# Editing a nanobody against a DUF1842 protein

The target is a DUF1842 domain-containing protein from Pseudomonadota, and this sequence may be just one domain of it. The binding site covers several β-strands and an adjoining loop.

Target sequence: MSDHPIGYYIVKLRGTFGTVMPGAPTLELSLGVNVANGAVTGTAEISQAIAPPNGNLHFPVHGHLFNPSIAHGLKLLVLEGQYVVSFPPPAIGSYLAHFNGAFILDDHWAGEGSYSYGNHRVGPVHVTRLAD

Starting nanobody: QVQLQESGGGLVQPGGSLRLSCAASGSISDYLVVGWYRQAPGKQREPVAISIKGFPTYYAEPVKGRFTISRDNAQNKVYLQMNSLKPEDTAVYYCWLIRRSNFSESWGQGTQVTVSS

Backbone model:
């Protein structure tokens, strides 16, 4: 199904590391794309079934979508974000951790990439488009 | 605008090697993405190798293990080392860069690679 490529559209993506494995992180993205300039804004959620402190994370992202091979339809998606991490008790305070991701996707928003969050690096990531 | 110039193409026997280079005006340390595309006769332009600063390099499946993209900040060049060349690698190869500051992209004019007996 063709997306509505006029002005602005929403796309939802899921990124997984390997086949479904216990403890592997899952990335879900809900992204708005400006068709005129490729600017991207949205949210990321990283979930995993492993011990705290980095269980489920939810944070805003921004970035850019490139179509460097228009005749071939290849998409290059680059994203950045930040999220707050609280120090474990008894410490008080928090710090900002960084998310970075890059993905190479086809016309159906399927493909591969990698991302990092805090000190975690995840790749190769398999990306698929989620139903609306 | 950034000006790109490819070199290093030519005629080579199957199994041979070539090293393509791409000279950019301005500093390549400022580029988020550097890459190589190719276009064979009668086919669409396709990606060969894409290097995004801070991420693992992408290689198209037909070239994995045979081609290596690299950056040389001191020489201000991007390279594509092509080994174990096959006739199906015959194409015009294009250098491609995306600047981090404004996400502008630039393409080179292309360099011909011909792999033939």
């Amino acid at each position: 199904m063709s997306d509505h490529p006029i002005g602005y559209y929403i796309v939802k993506l899921r990124g997984t590391f390997g086949t479904v494995m216990p403890g592997a992180p899952t990335l879900e993205l809900s992204l708005g794309v400006n068709v005129a300039n490729g600017a991207v804004t949205g949210t990321a959620e990283i979930s995993q079934a492993i011990a705290p402190p980095n269980g489920n994370l939810h944070f805003p992202v921004h970035g850019h979508l490139f179509n460097p091979s228009i005749a071939h339809g290849l998409k290059l998606l680059v994203l950045e974000g930040q999220y707050v991490v609280s120090f474990p008790p008894p410490a008080i305070g928090s710090y900002l951790a960084h998310f970075n991701g890059a993905f190479i996707l086809d016309d159906h928003w399927a493909g591969e990439g990698s991302y990092s969050y805090g000190n975690h690096r995840v790749g190769p990531v398999h990306v698929t488009r989620l139903a609306d | 605008q950034v000006q790109l110039q490819e070199s290093g193409g030519g005629l080579v026997q199957p199994g041979g090697s070539l090293r393509l280079s791409c000279a950019a005006s301005g500093s390549i340390s400022d580029y988020l993405v550097v890459g190589w595309y190719r276009q064979a006769p009668g086919k669409q332009r396709e990606p060969v190798a894409i290097s995004i600063k801070g991420f693992p390099t992408y290689y198209a499946e037909p070239v994995k293990g045979r081609f290596t993209i690299s950056r040389d900040n001191a020489q201000n060049k991007v390279y594509l080392q092509m080994n174990s060349l096959k006739p199906e690698d015959t194409a015009v190869y294009y250098c491609w860069l995306i600047r981090r500051s404004n996400f502008s992209e630039s393409w080179g004019q292309g360099t011909q690679v011909t792999v033939s007996s």

All structures and binding effects here are model predictions, so experiments could tell a different story. Numbering runs sequentially along each chain rather than following an antibody scheme. Edits are always in the nanobody, and each trial builds on the best design so far, called the parent.

At the start, the nanobody's CDR1 rests on target Leu76 and Val78, and CDR2 covers a patch around target Ala102, Ile104 and Ser114. CDR3 meets target His64, Phe66 and Pro68, while framework residues reach the loop from target Pro68 to Leu74.

## Trial 1: I52T + F103Y

The predicted interface after I52T + F103Y is plausibly less stable. In the parent, Ile52 of CDR2 packs against target Leu76 and Ala102, and Phe103 of CDR3 against target His64 and Phe66. Each edit adds a hydroxyl, and burying threonine's against nonpolar side chains could be costly. The variant has no reliable pose, however, and either edit could be responsible.

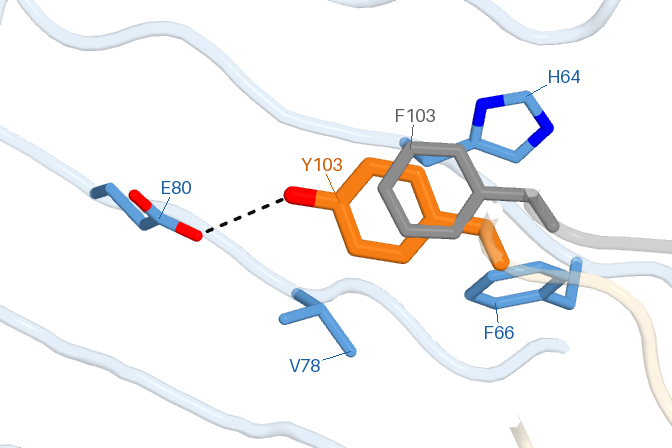
F103Y near target His64, Phe66, Val78 and Glu80, with the old side chain gray, the new one orange and target residues blue. Throughout, dashed lines are the polar contacts of just the one model drawn; the description keeps to bonds found in a majority of the models.

## Trial 2: I52F + F103H

This variant's predicted affinity probably sinks below the parent's. Phe52 keeps isoleucine's partners and also reaches target Phe103 and Ile104. The nanobody's His103 retains the old packing and hydrogen-bonds to target His64. Meanwhile, target Leu76 loses the nanobody's Val33 and gains its Trp96. The contacts don't explain the decline, but they do show that touching more of the target needn't help.

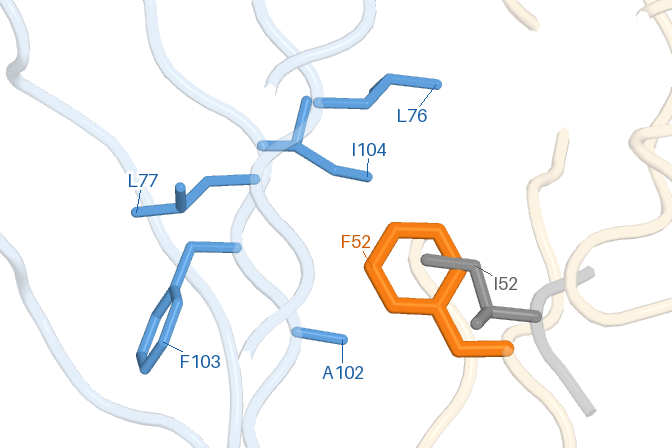
I52F beside target Leu76, Leu77, Ala102, Phe103 and Ile104.

## Trial 3: V33W + Y58L

With V33W + Y58L, the nanobody's modelled hold is much weaker. Val33 of CDR1 sits on target Leu76, and Tyr58 of CDR2 on target Ile104. Tryptophan may crowd the first spot while leucine covers the second less well, though there is no trustworthy pose to check.

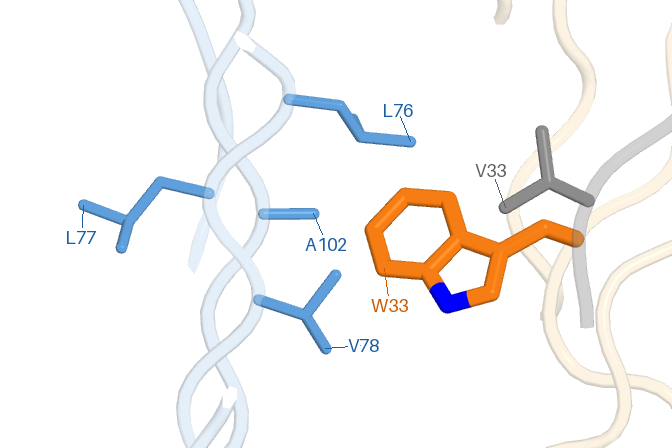
V33W with target Leu76, Leu77, Val78 and Ala102.

## Trial 4: F55W + E105D

F55W + E105D plausibly destabilizes the computed interface. Phe55 of CDR2 lies across target Asn100, Gly101, Ala102 and Ser114, whereas Glu105 of CDR3 only grazes target Pro68. The larger indole may fit that patch poorly, but the variant's placement is uncertain.

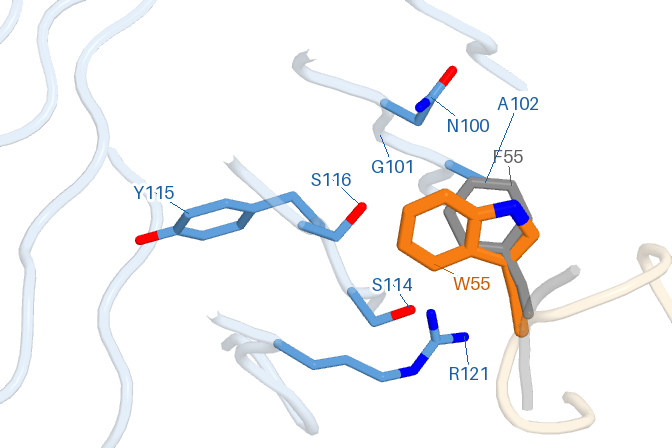
F55W by target Asn100, Gly101, Ala102, Ser114 and Arg121.

## Trial 5: K53P + R99S

Predicted affinity for K53P + R99S probably falls below the parent's. Neither Lys53 in CDR2 nor Arg99 in CDR3 touches the target consistently, and the variant has no dependable pose. The effect may be indirect, since proline restricts the backbone and both edits remove positive charge.

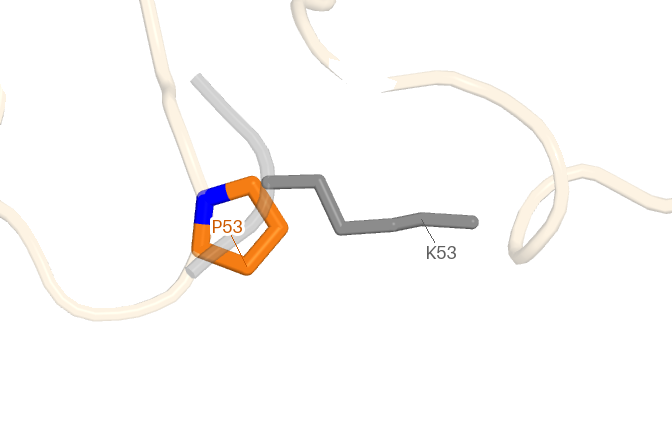
K53P, with no target residue close enough to draw.

## Trial 6: V33I + I98F

The hold is predicted to weaken with V33I + I98F. Val33 contacts target Leu76, and Ile98 of CDR3 contacts target Phe66. Both replacements stay hydrophobic but add bulk. Crowding is a reasonable guess, although the model cannot place this variant with confidence.

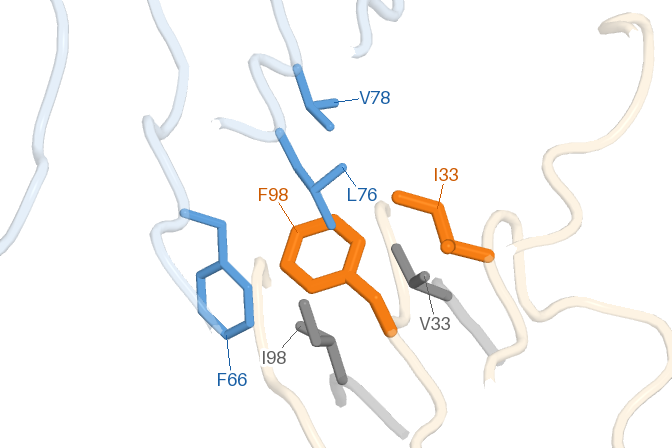
I98F and V33I alongside target Phe66, Leu76 and Val78.

## Trial 7: I98V + E105V

After I98V + E105V, the modelled interface is plausibly less stable. Position 98 shrinks by one carbon next to target Phe66, and position 105 swaps an acid near target Pro68 for a nonpolar side chain. No convincing pose emerges to show which matters.

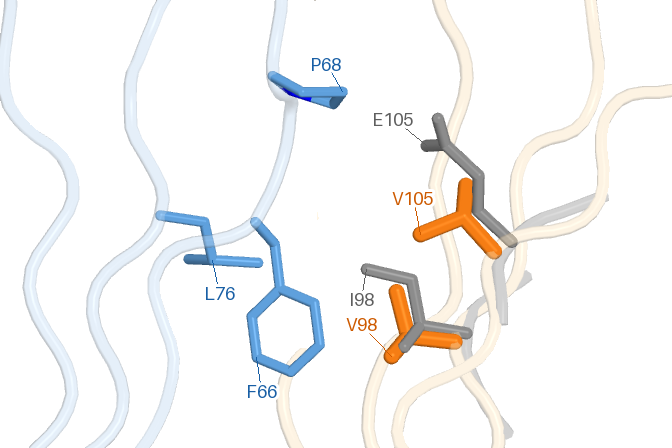
I98V and E105V near target Phe66, Pro68 and Leu76.

## Trial 8: P56Q + I98L

The computed affinity of P56Q + I98L probably drops below the parent's. In CDR2, Gln56 gives up proline's contact with target Ser114. Leu98 still meets target Phe66, but the pose shifts. The nanobody's Phe103 leaves target Phe66 and picks up Gly63 and Val78, its Trp96 replaces Ile52 on target Leu76, and its Phe55 loses target Ala102. Either a looser CDR2 or leucine's different branching might cause this rearrangement.

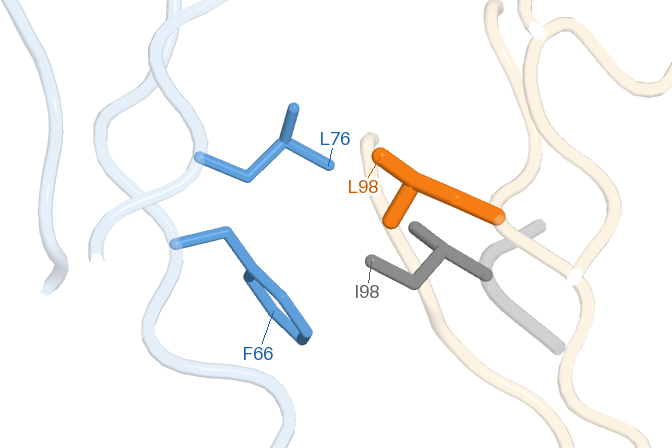
I98L next to target Phe66 and Leu76.

## Trial 9: I50E + F55Y

In the I50E + F55Y variant, the predicted hold is far weaker, and the pose is unresolved. Ile50 of CDR2 packs against target Ile104, so glutamate puts a charge at a hydrophobic contact. That seems the likelier problem, but the hydroxyl added to Phe55, over the patch around target Gly101, could contribute.

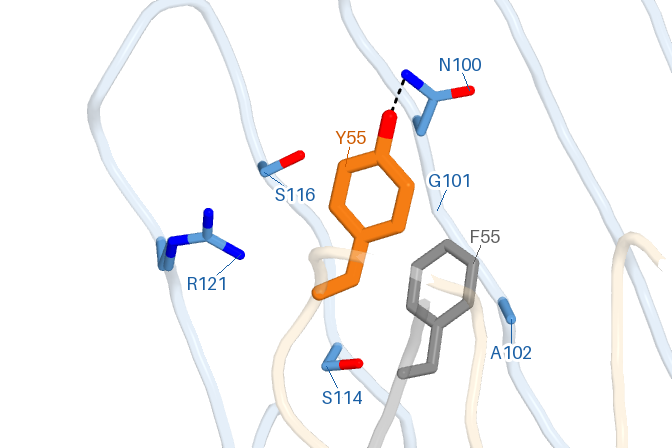
F55Y with target Asn100, Gly101, Ala102, Ser114 and Arg121.

## Trial 10: S29A + I98V

The predicted interface after S29A + I98V is plausibly more stable, and this becomes the parent. Position 29 in CDR1 has no lasting target contact before or after, and Val98 keeps isoleucine's contact with target Phe66. Around it, the nanobody's Trp96 gains target Phe66 and Leu76, and its Phe103 gains target Gly63, although Ile50 loses target Ile104.

The smaller valine may let neighbouring rings settle closer. Still, I98V was also in trial 7, which fared worse, so its partner edit matters and valine can't take sole credit.

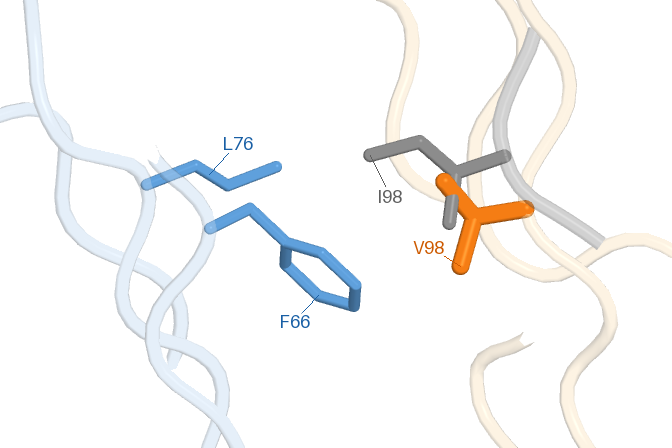
I98V beside target Phe66 and Leu76.

## Trial 11: F103H + E105I

Predicted affinity with F103H + E105I probably sinks far below the new parent's. There, the nanobody's Phe103 covers target Gly63, His64 and Phe66, and its Glu105 now also rests on target Phe66. The variant's own pose is unreliable. Both His103 variants have fared worse, hinting that a smaller, more polar ring suits this patch poorly.

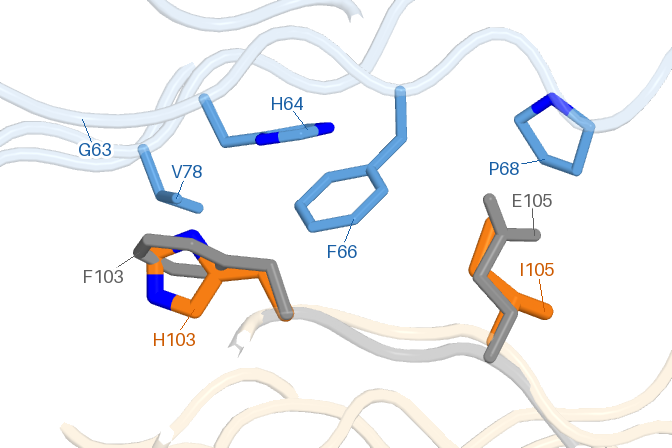
F103H and E105I, laid onto the earlier design's pose, with target Gly63, His64, Phe66, Pro68 and Val78.

## Trial 12: V98W + F103V

V98W + F103V is expected to loosen the hold greatly. Both positions pack against target Phe66 in the parent, and the edits effectively move an aromatic side chain from 103 to 98. With no credible pose, I can only infer that bulk at one position doesn't replace a ring at the other.

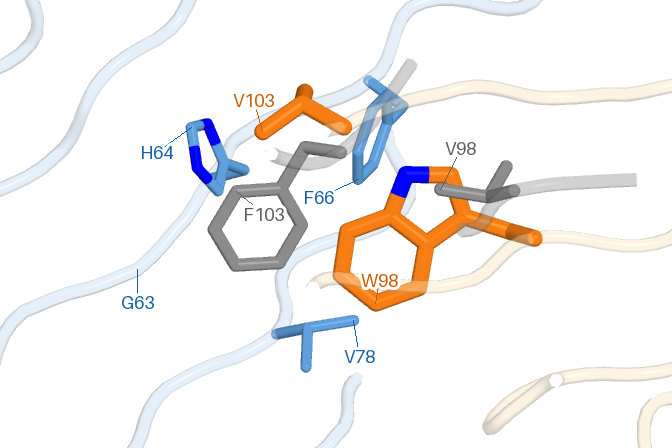
F103V and V98W by target Gly63, His64, Phe66 and Val78.

## Trial 13: F55G + E105D

The computed interface after F55G + E105D is plausibly as stable as before, so the parent stays. Gly55 merely brushes target Ala102 and Ser114, and Asp105 no longer holds target Phe66. Contacts also lapse between the nanobody's Val33, Trp96 and Trp107 and target Leu76, Phe66 and Pro68, respectively.

CDR2 appears to compensate: the Gly54 backbone hydrogen-bonds to target Ser114, Ile50 reaches target Leu76, and Val52's position, still isoleucine here, reaches target Ile104. So the Phe55 ring seems dispensable if the loop can resettle.

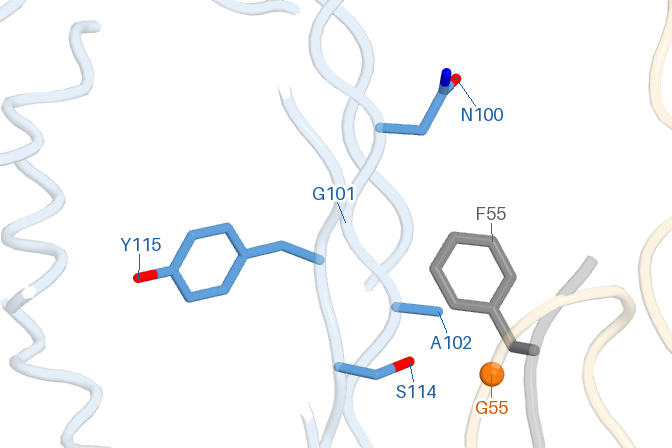
F55G near target Asn100, Gly101, Ala102, Ser114 and Tyr115.

## Trial 14: L32V + W96M

The modelled affinity of L32V + W96M probably falls well below the parent's. Leu32 of CDR1 packs against target Val78, while Trp96 of CDR3 spans target Phe66, Pro68 and Leu76. Shrinking both likely removes useful hydrophobic surface, though the new pose is too uncertain to confirm it.

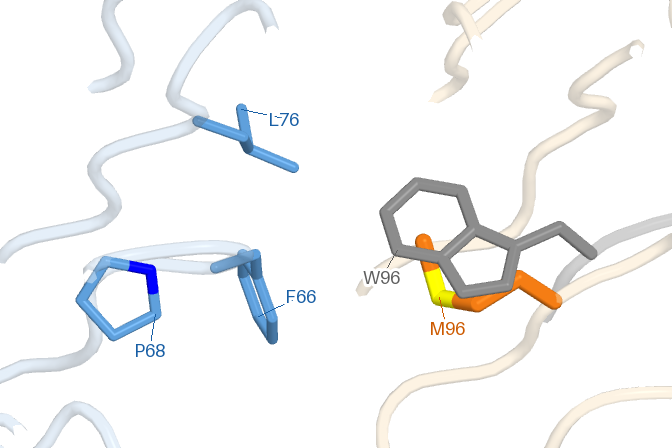
W96M among target Phe66, Pro68 and Leu76.

## Trial 15: I52V + F103Y

With I52V + F103Y, the predicted hold is much stronger, and both edits carry forward. Val52 preserves the packing against target Leu76 and Ala102. Tyr103 keeps its ring on target Gly63, His64 and Phe66 and adds a hydrogen bond to target Glu80, whose carboxylate is a natural acceptor for a tyrosine hydroxyl.

That bond is an attractive explanation, but F103Y accompanied a decline in trial 1. Threonine and valine are similar in shape, so keeping position 52 nonpolar may be the difference, although the parent has changed too.

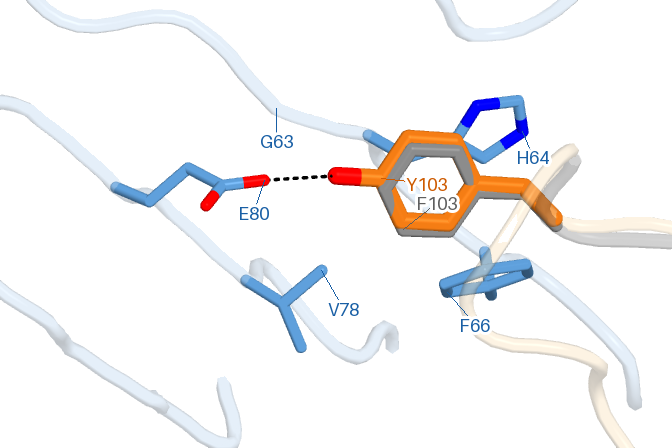
F103Y with target Gly63, His64, Phe66, Val78 and Glu80.

## Trial 16: G54E + F55L

G54E + F55L plausibly leaves the predicted interface less stable. In CDR2, Gly54 only skims target Arg121, while Glu54 hydrogen-bonds to it through a backbone contact. Leu55 keeps target Asn100, Gly101 and Ala102 but trades Ser114 for Tyr115. The nanobody's Pro56 picks up target Ser114, and its Tyr58 loses target Leu74. These exchanges don't clearly explain the result, though losing glycine's flexibility might strain the loop.

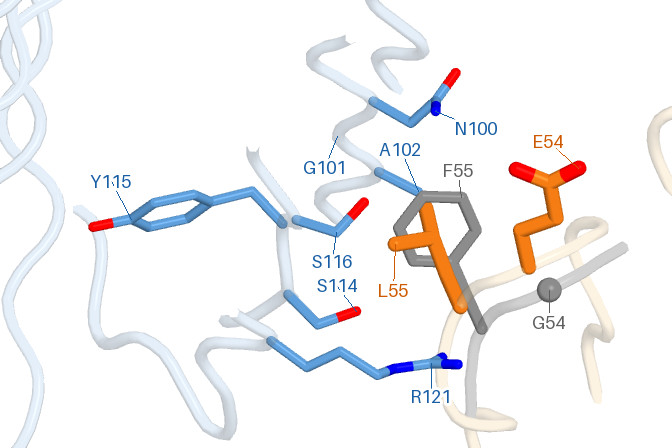
F55L and G54E near target Asn100, Gly101, Ala102, Ser114, Tyr115 and Arg121.

## The best design and what the target wants

The best design comes from trial 15 and carries S29A + I52V + I98V + F103Y. It is predicted to bind far better than the starting nanobody, with a confidently modelled interface.

Final nanobody: QVQLQESGGGLVQPGGSLRLSCAASGSIADYLVVGWYRQAPGKQREPVAISVKGFPTYYAEPVKGRFTISRDNAQNKVYLQMNSLKPEDTAVYYCWLVRRSNYSESWGQGTQVTVSS

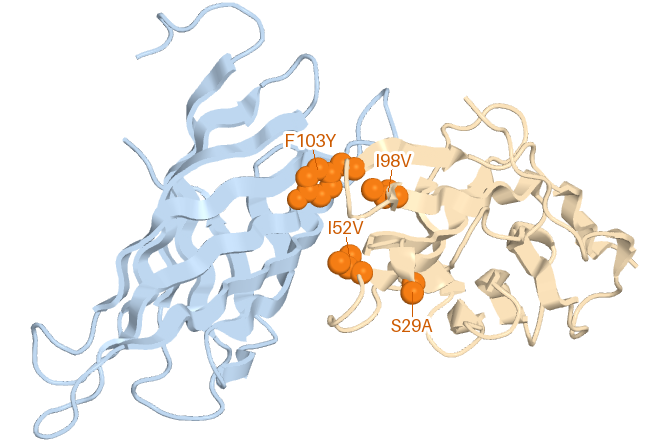
The whole final complex, with the target pale blue, the nanobody pale orange and side chains that differ from the start as orange spheres.

The predictions favor a largely hydrophobic interface with well-matched side chain sizes. In CDR3, they favor broad Trp96 across target Phe66, Pro68 and Leu76, compact Val98 on target Phe66, and Tyr103, which combines ring packing with a hydrogen bond to target Glu80. Glu105 is best left in place beside target Phe66.

Elsewhere, aliphatic side chains suit the nanobody's positions 32, 33, 50 and 52, facing target Val78, Leu76, Ile104 and Ala102. Its Tyr58 covers target Leu74 and Ile104, and position 55 accepts phenylalanine or, alongside E105D, glycine. In the framework, Tyr37 and Trp107 pack against target Pro68, while Arg45 makes backbone-mediated hydrogen bonds with target Pro68 and Ser69.

The predictions argue against extra bulk at nanobody positions 33, 52 and 98, polarity at 50 and 52, and smaller side chains at 32, 96 and 103. Since every trial pairs edits, these preferences remain inferences about combinations.